The binder covers a surface of an exosome protein from a Euryarchaeota archaeon where strands rich in lysine and arginine lie between a helical segment and several loops.

Target sequence: MAQCMSIRSIHVKVIASAIDDIELISNAVSNLLHKEAELEITRSKSYHGAMQTTIEGSAKRRRDVKQVANNFPRSFFNDLINNELERRIDDSKFLHFRLDLQEFVKGNIVLVKGDGRRHPVKVRMKIESYPGQDPLTEATKFLSGLATQTTEKDEPSITGS

Starting minibinder, 63 residues long: NEFVEGMSDEEMREYYKEEFSILAFEAKLAIYEGDIDYLMEVKEEMQMAMDSFIEQLEERARQ

The two are predicted to dock like this:
């Protein structure tokens, strides 16, 4: 399958508060990206003076992008298509979405739909499209293709999460 | 910040240009959703990115 050829890169970022479990979040980010992903972890003070930790990583090689895409449940891609996909694509051809952090650290992929979730997992995907191609159309084709594939992520988690 | 220290001036400016573009887009999403918490987080990130860029400009001017 060439489904990952429509996405050039995937970037994941979490800005964790002082009370969040950094190791737990870092492990979840690595599980999403791939175990060899090099995470950037930066500690800083927020504008209000509270300590925070930024955890970032990306997948930029086609093989790694494919692996990340396979870590999402197939139903997630339908959720993304059906929840304002056109608003999630910027002028630079990045597709943006946010995941619920509390579910993410449990191993669940849950799309944030504007319900005031704090410290979400921010994901952006660079869409590969050429001049004259509509990024929304290309993203929809890509996500629809992924949504119809059968992968281990769509199987029940009974055997090992 | 440390991500940009090894970059040329041109690469560093392009990095921040893209960062601000991302944050501007997220602000528009937060406004559309009416999500105050999201907008506050974007505001804080924009302030931090601006401070970081200013610091880089000042540091490079000293070299």

On the binder's first helix, Phe25 rests against the target around His96, and Glu26 and Glu33 pair with target Lys122 and Arg98, respectively. On the second, Glu45 pairs with target Lys13 and Lys122, while Glu44 and Gln47 meet target Tyr47. Each variant is compared with the parent, meaning the best design so far. All structures and effects on binding come from calculation, not experiment.

Phe25→His + Met48→Phe is predicted to be strongly deleterious. In the parent, Phe25 lies against target Arg88, Ile89, Asp90 and His96, whereas Met48 only grazes the target. The variant cannot be placed reliably, so its contacts are unknown. A smaller, more polar ring at position 25 may fill the site poorly, although added bulk at 48 could also contribute.

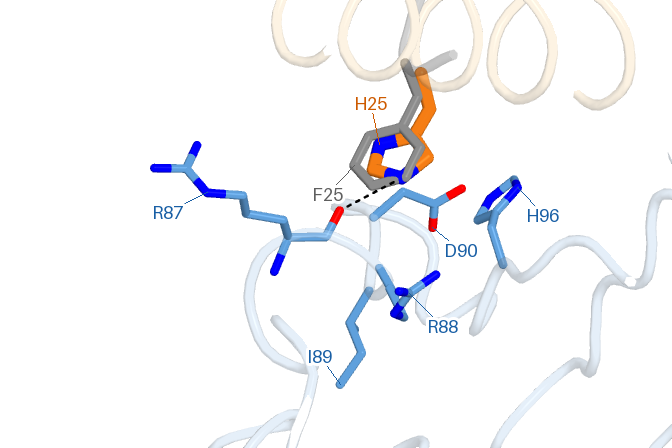
Phe25→His beside target Arg88, Ile89, Asp90 and His96, with the old side chain gray, the new one orange and target residues blue. Only one of the repeated predictions is pictured each time, with dashes for its possible hydrogen bonds; a bond that most other predictions lack is treated as absent in the text.

Tyr32→Asp is disfavored by the calculation. Tyr32, on the first helix, lies against target Glu84 and Arg87 and hydrogen bonds to both. Aspartate scarcely reaches Arg87, and binder Leu29 and Gln47 lose their packing too. A negative charge near an arginine apparently cannot make up for the reach and surface of tyrosine.

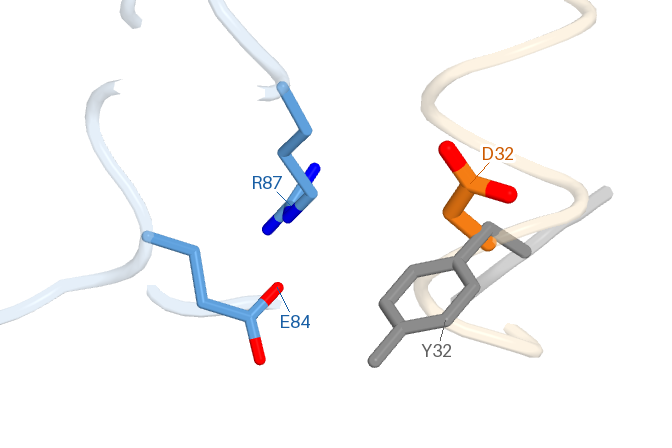
Tyr32→Asp with target Glu84 and Arg87.

Phe25→Tyr + Glu41→Met is expected to be a much weaker binder. Tyrosine adds a hydroxyl to a closely surrounded ring, and methionine cannot reproduce the hydrogen bond from Glu41, on the second helix, to the backbone of target His119. Either could be costly, but no dependable bound arrangement emerges to distinguish them.

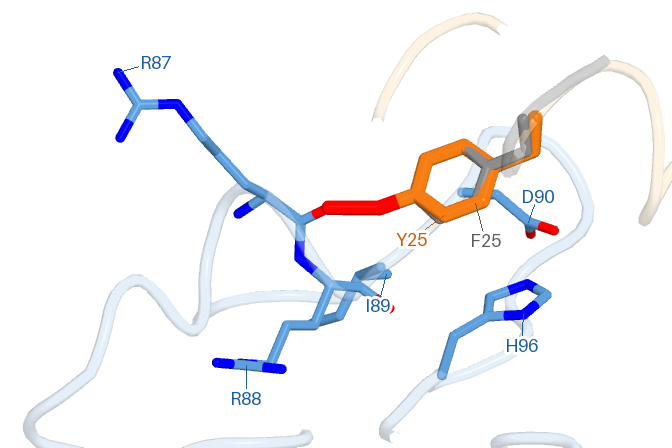
Phe25→Tyr among target Arg88, Ile89, Asp90 and His96.

Tyr32→Ile + Gln47→Lys underperforms in silico. Lys47 leans on target Tyr47 as glutamine does, but Ile32 gives up the hydrogen bonds to target Glu84 and Arg87 and only brushes the arginine. Binder Asp35 also loses its bond to the backbone of target Gly116. Position 32 seems the likelier cause.

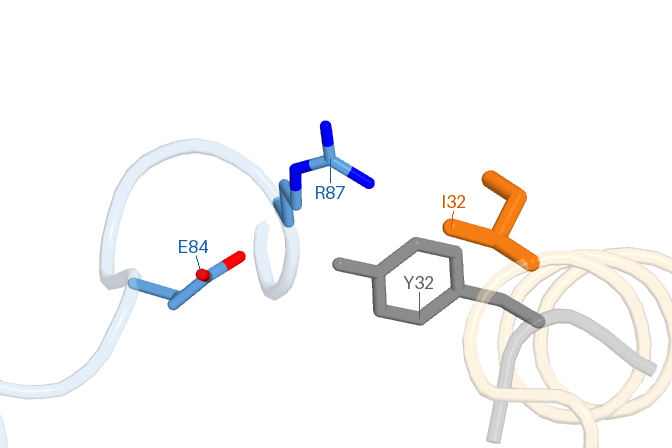
Tyr32→Ile near target Glu84 and Arg87.

The calculation disfavors Tyr32→His + Glu41→Arg. His32 keeps the hydrogen bonds of tyrosine but no longer packs against target Glu84. Arg41 stretches along the target loop from Gly116 to His119, bonding to its backbone, while binder Asp35 loses its bond to that loop and Glu45 its salt bridge to target Lys13. These losses, or a positive charge near so basic a surface, may outweigh the new contacts.

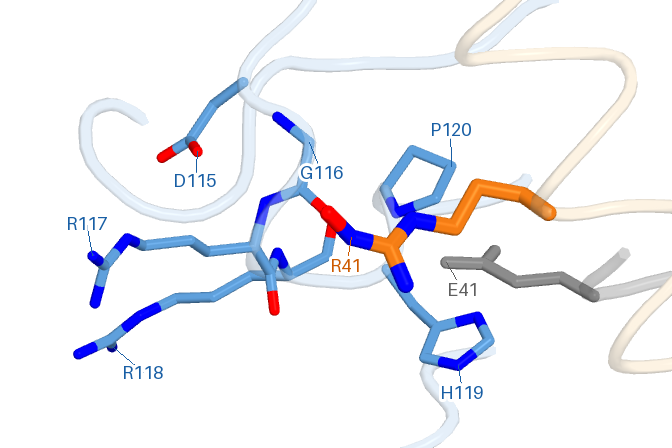
Glu41→Arg along the target segment from Asp115 to Pro120.

Glu44→Asp + Gln47→Ile is predicted to be neutral. The shorter Asp44 loses hydrogen bonds to target Ser46 and the backbone of target Tyr47, while Ile47 maintains the packing against that tyrosine. Those bonds may be worth little, or isoleucine may compensate for them. The parent is retained.

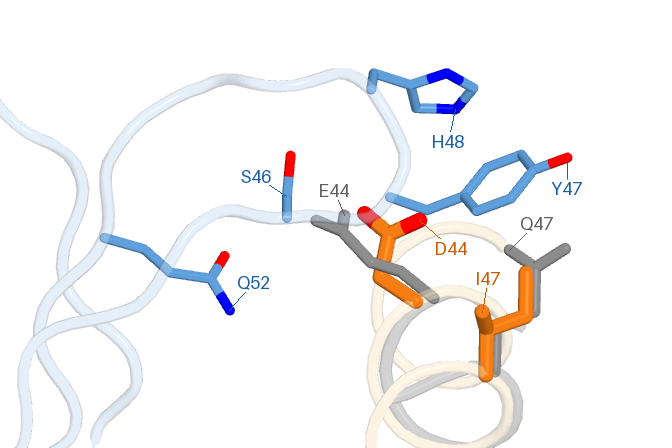
Glu44→Asp + Gln47→Ile with target Ser46, Tyr47, His48 and Gln52.

Phe3→Ser + Tyr38→Phe performs about as well as the parent in silico and is not adopted. Phe3, in a binder loop, has only a glancing contact with target Glu40, so serine forfeits little. On the second helix, Phe38 rests against target Arg98 as tyrosine does, suggesting that the ring matters more than its hydroxyl here.

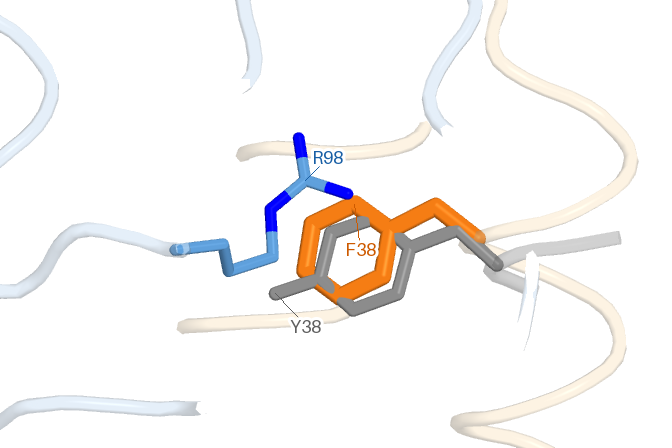
Tyr38→Phe next to target Arg98.

Tyr32→Asp + Tyr38→Phe is expected to be a weaker binder. Its position on the target is too uncertain for contacts to be read. Since Asp32 is disfavored alone and Phe38 appears in a neutral variant, the probable cause is removal of the tyrosine that engages target Glu84 and Arg87.

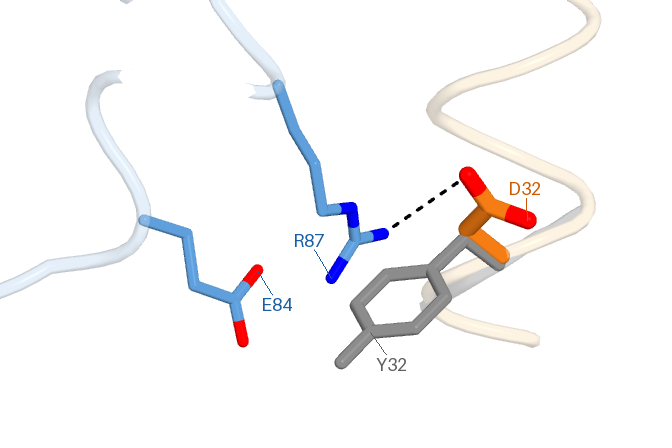
Tyr32→Asp beside target Glu84 and Arg87.

Glu19→Gln is predicted to be beneficial. Glu19, on the first helix, hardly reaches target Lys13, and Gln19 makes no lasting contact. Elsewhere, binder Glu44 gains a hydrogen bond to target His48, while Leu29 loses its packing against target Arg87. The swap is isolated, but its own contacts do not explain the gain. This variant becomes the parent.

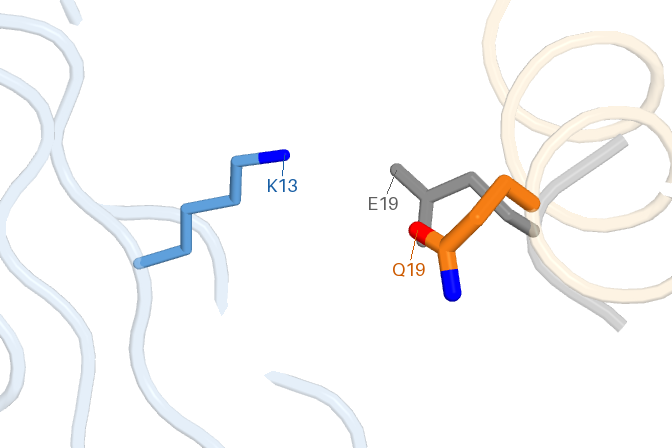
Glu19→Gln near target Lys13.

Phe25→Leu + Glu41→Asp is strongly disfavored by the calculation, which finds no trustworthy placement for it. Leucine remains hydrophobic but offers no flat ring to the target patch around His96, and aspartate may be too short to reach the backbone of target His119. Every replacement of Phe25 accompanies a large predicted loss, which suggests a close fit, though each comes with another swap.

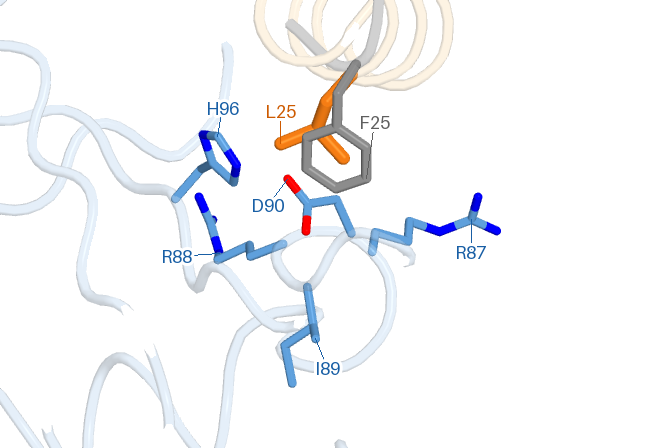
Phe25→Leu with target Arg88, Ile89, Asp90 and His96.

Glu26→Ala underperforms by a wide margin in silico. Glu26 lies along target Lys122 and forms a salt bridge with it. Alanine removes both the charge and most of the side chain, and the binder no longer settles into a convincing position. With no other swap involved, this marks Glu26 as a likely anchor.

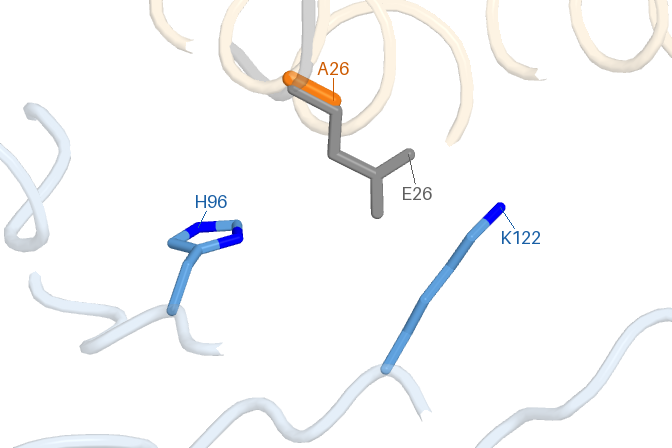
Glu26→Ala beside target His96 and Lys122.

Glu18→Phe + Tyr38→Asp is predicted to be highly deleterious. Phe18 adds contact with target Phe94, and Asp38 forms salt bridges to target Arg98 and Lys122. However, the ring that covers those residues and target Pro120 is gone. Binder Asp35 also loses a salt bridge to Arg98, Glu26 its packing against Lys122, and Glu44 its bond to target His48. The new acid may merely compete for partners that are already engaged.

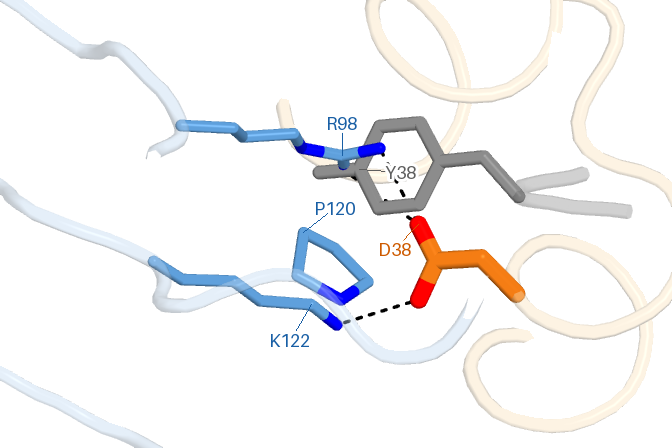
Tyr38→Asp among target Arg98, Pro120 and Lys122.

Leu29→Ile + Glu41→Leu outperforms the parent in silico. On the first helix, Ile29 settles against target His96, which leucine only skims. Leu41 packs against target His119 in place of glutamate's backbone hydrogen bond. Better nonpolar contact may outweigh the losses at target Gly114, Arg118 and His48, although this variant alone cannot divide the credit. Both swaps are carried forward.

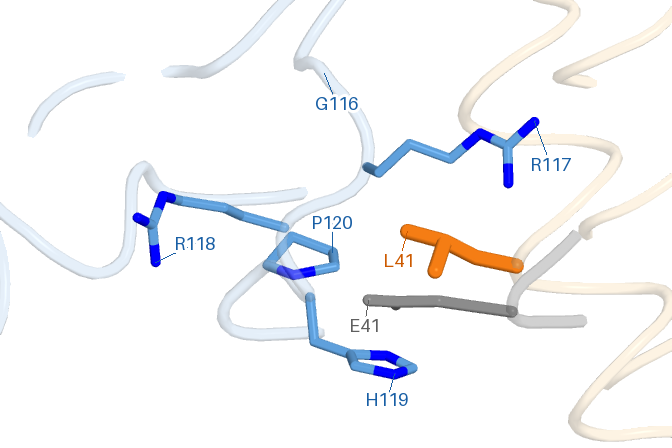
Glu41→Leu along the target loop from Gly116 to Pro120.

Phe3→Lys + Glu33→Asp is favored by the calculation. Lys3 turns a marginal contact into salt bridges with Glu40 and Glu56, an acidic patch on the target's strands. Asp33 preserves the salt bridges to target Arg88 and Arg98, and binder Glu44 regains its bond to target His48. The new charge pairing is a plausible explanation, but the shorter acid may help too. Both swaps join the parent.

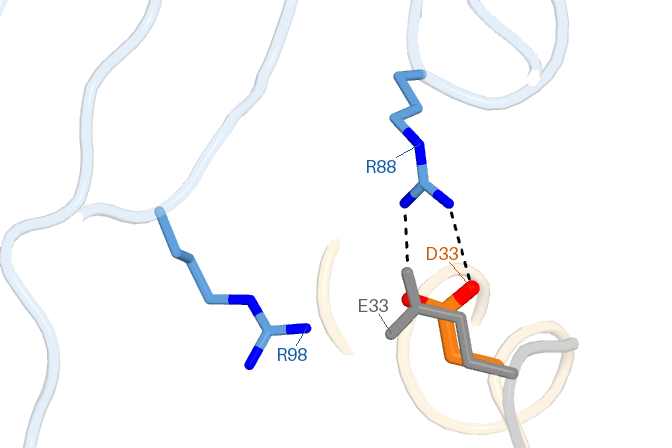
Glu33→Asp with target Arg88 and Arg98.

Tyr32→Leu + Leu41→Glu is expected to be a far weaker binder. Leu32 still meets target Arg87, and Glu41 recovers its bond to the backbone of target His119 and pairs with target Arg118. Yet binder Ile29 leaves target His96, Asp33 switches from target Arg88 to Arg87, and Glu44 loses its bond to target His48. The binder may sit less well overall, an effect that cannot be assigned to either swap.

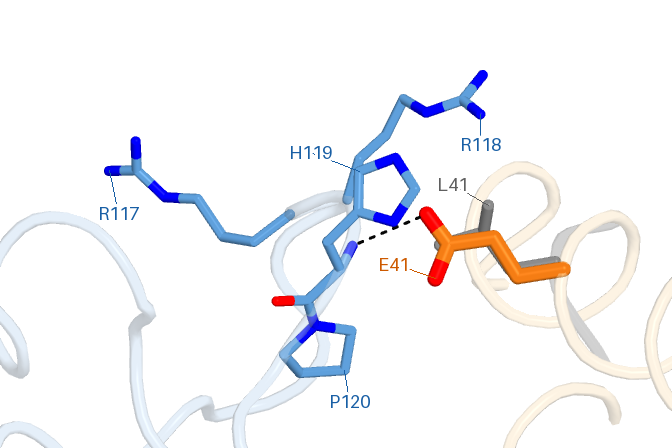
Leu41→Glu beside target Arg117, Arg118, His119 and Pro120.

Asp37→Asn + Gln47→Ile is predicted to be neutral, and the parent stays. The new side chains keep the existing contacts, Asn37 with target Gly116 and Ile47 with target Tyr47. Extra packing by binder Glu44 and Met48 brings no clear advantage. Both swapped positions seem tolerant of changed chemistry.

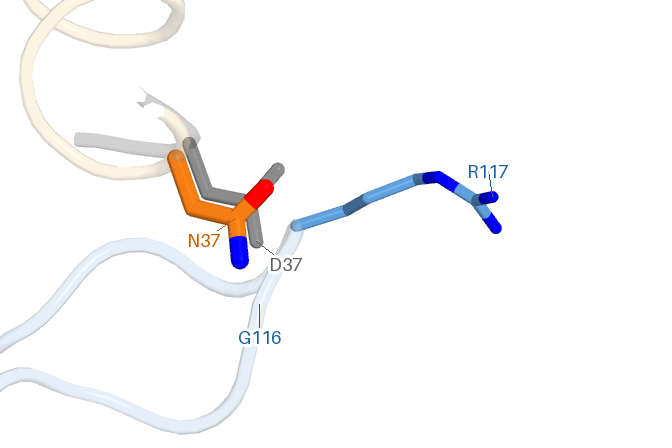
Asp37→Asn near target Gly116 and Arg117.

Ile29→Leu + Tyr38→Phe underperforms in silico. Phe38 keeps the contacts with target Arg98 and Pro120 and adds target Lys122, but Leu29 draws back from target His96. Among other shifts, binder Asp33 again trades target Arg88 for Arg87, and Glu44 loses its bond to target His48. Given the earlier tolerance of Phe38, the shape of residue 29 is the likelier cause: isoleucine branches nearer the backbone and seems to fit better.

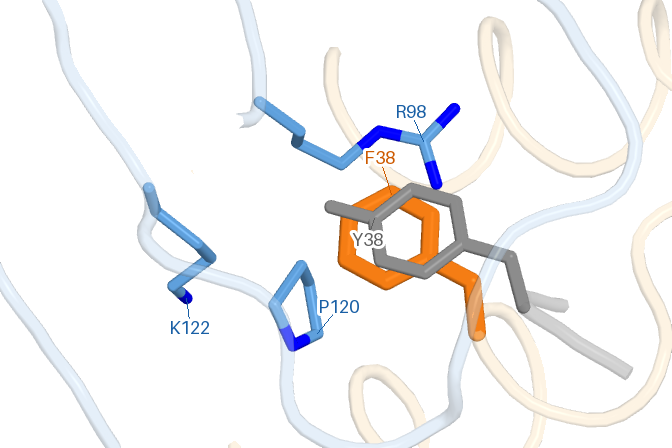
Tyr38→Phe with target Arg98, Pro120 and Lys122.

The best design overall carries Phe3→Lys + Glu19→Gln + Leu29→Ile + Glu33→Asp + Glu41→Leu. It is expected to be a much stronger binder than the starting design, and its interface is modelled with confidence.

Final sequence: NEKVEGMSDEEMREYYKEQFSILAFEAKIAIYDGDIDYLMLVKEEMQMAMDSFIEQLEERARQ

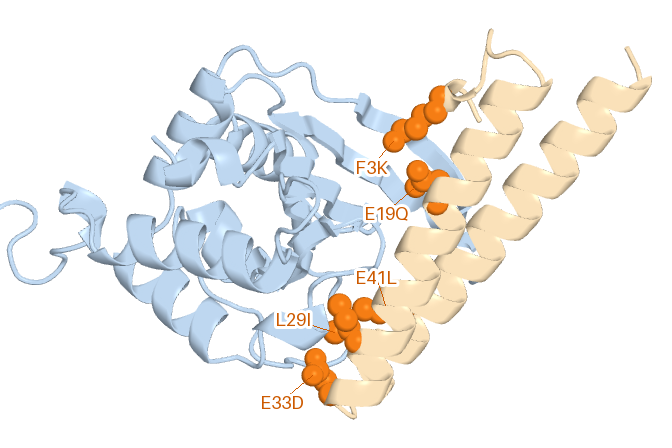
The final complex, with the target pale blue, the binder pale orange and side chains that differ from the start as orange spheres.

Against this target, the predictions favor a binder that combines well-placed acids with close packing. Glu26, paired with target Lys122, has the most direct support. Asp33, Asp35 and Glu45 complete the acidic face opposite target Arg88, Arg98, Lys13 and Lys122, while Lys3 supplies a positive charge for target Glu40 and Glu56. The preferred packing places Phe25 and Ile29 against target His96, Tyr32 against target Arg87, an aromatic residue at 38 against target Arg98 and Pro120, and Leu41 against target His119. Most of these preferences are inferred from paired swaps.

Glutamine is favored over glutamate at binder position 19, and positions 37, 44 and 47 appear to allow some latitude. The calculations argue against replacing Phe25 or Tyr32, trimming Glu26, or exchanging the packing side chains at 38 and 41 for charged ones, even when the exchange creates a salt bridge.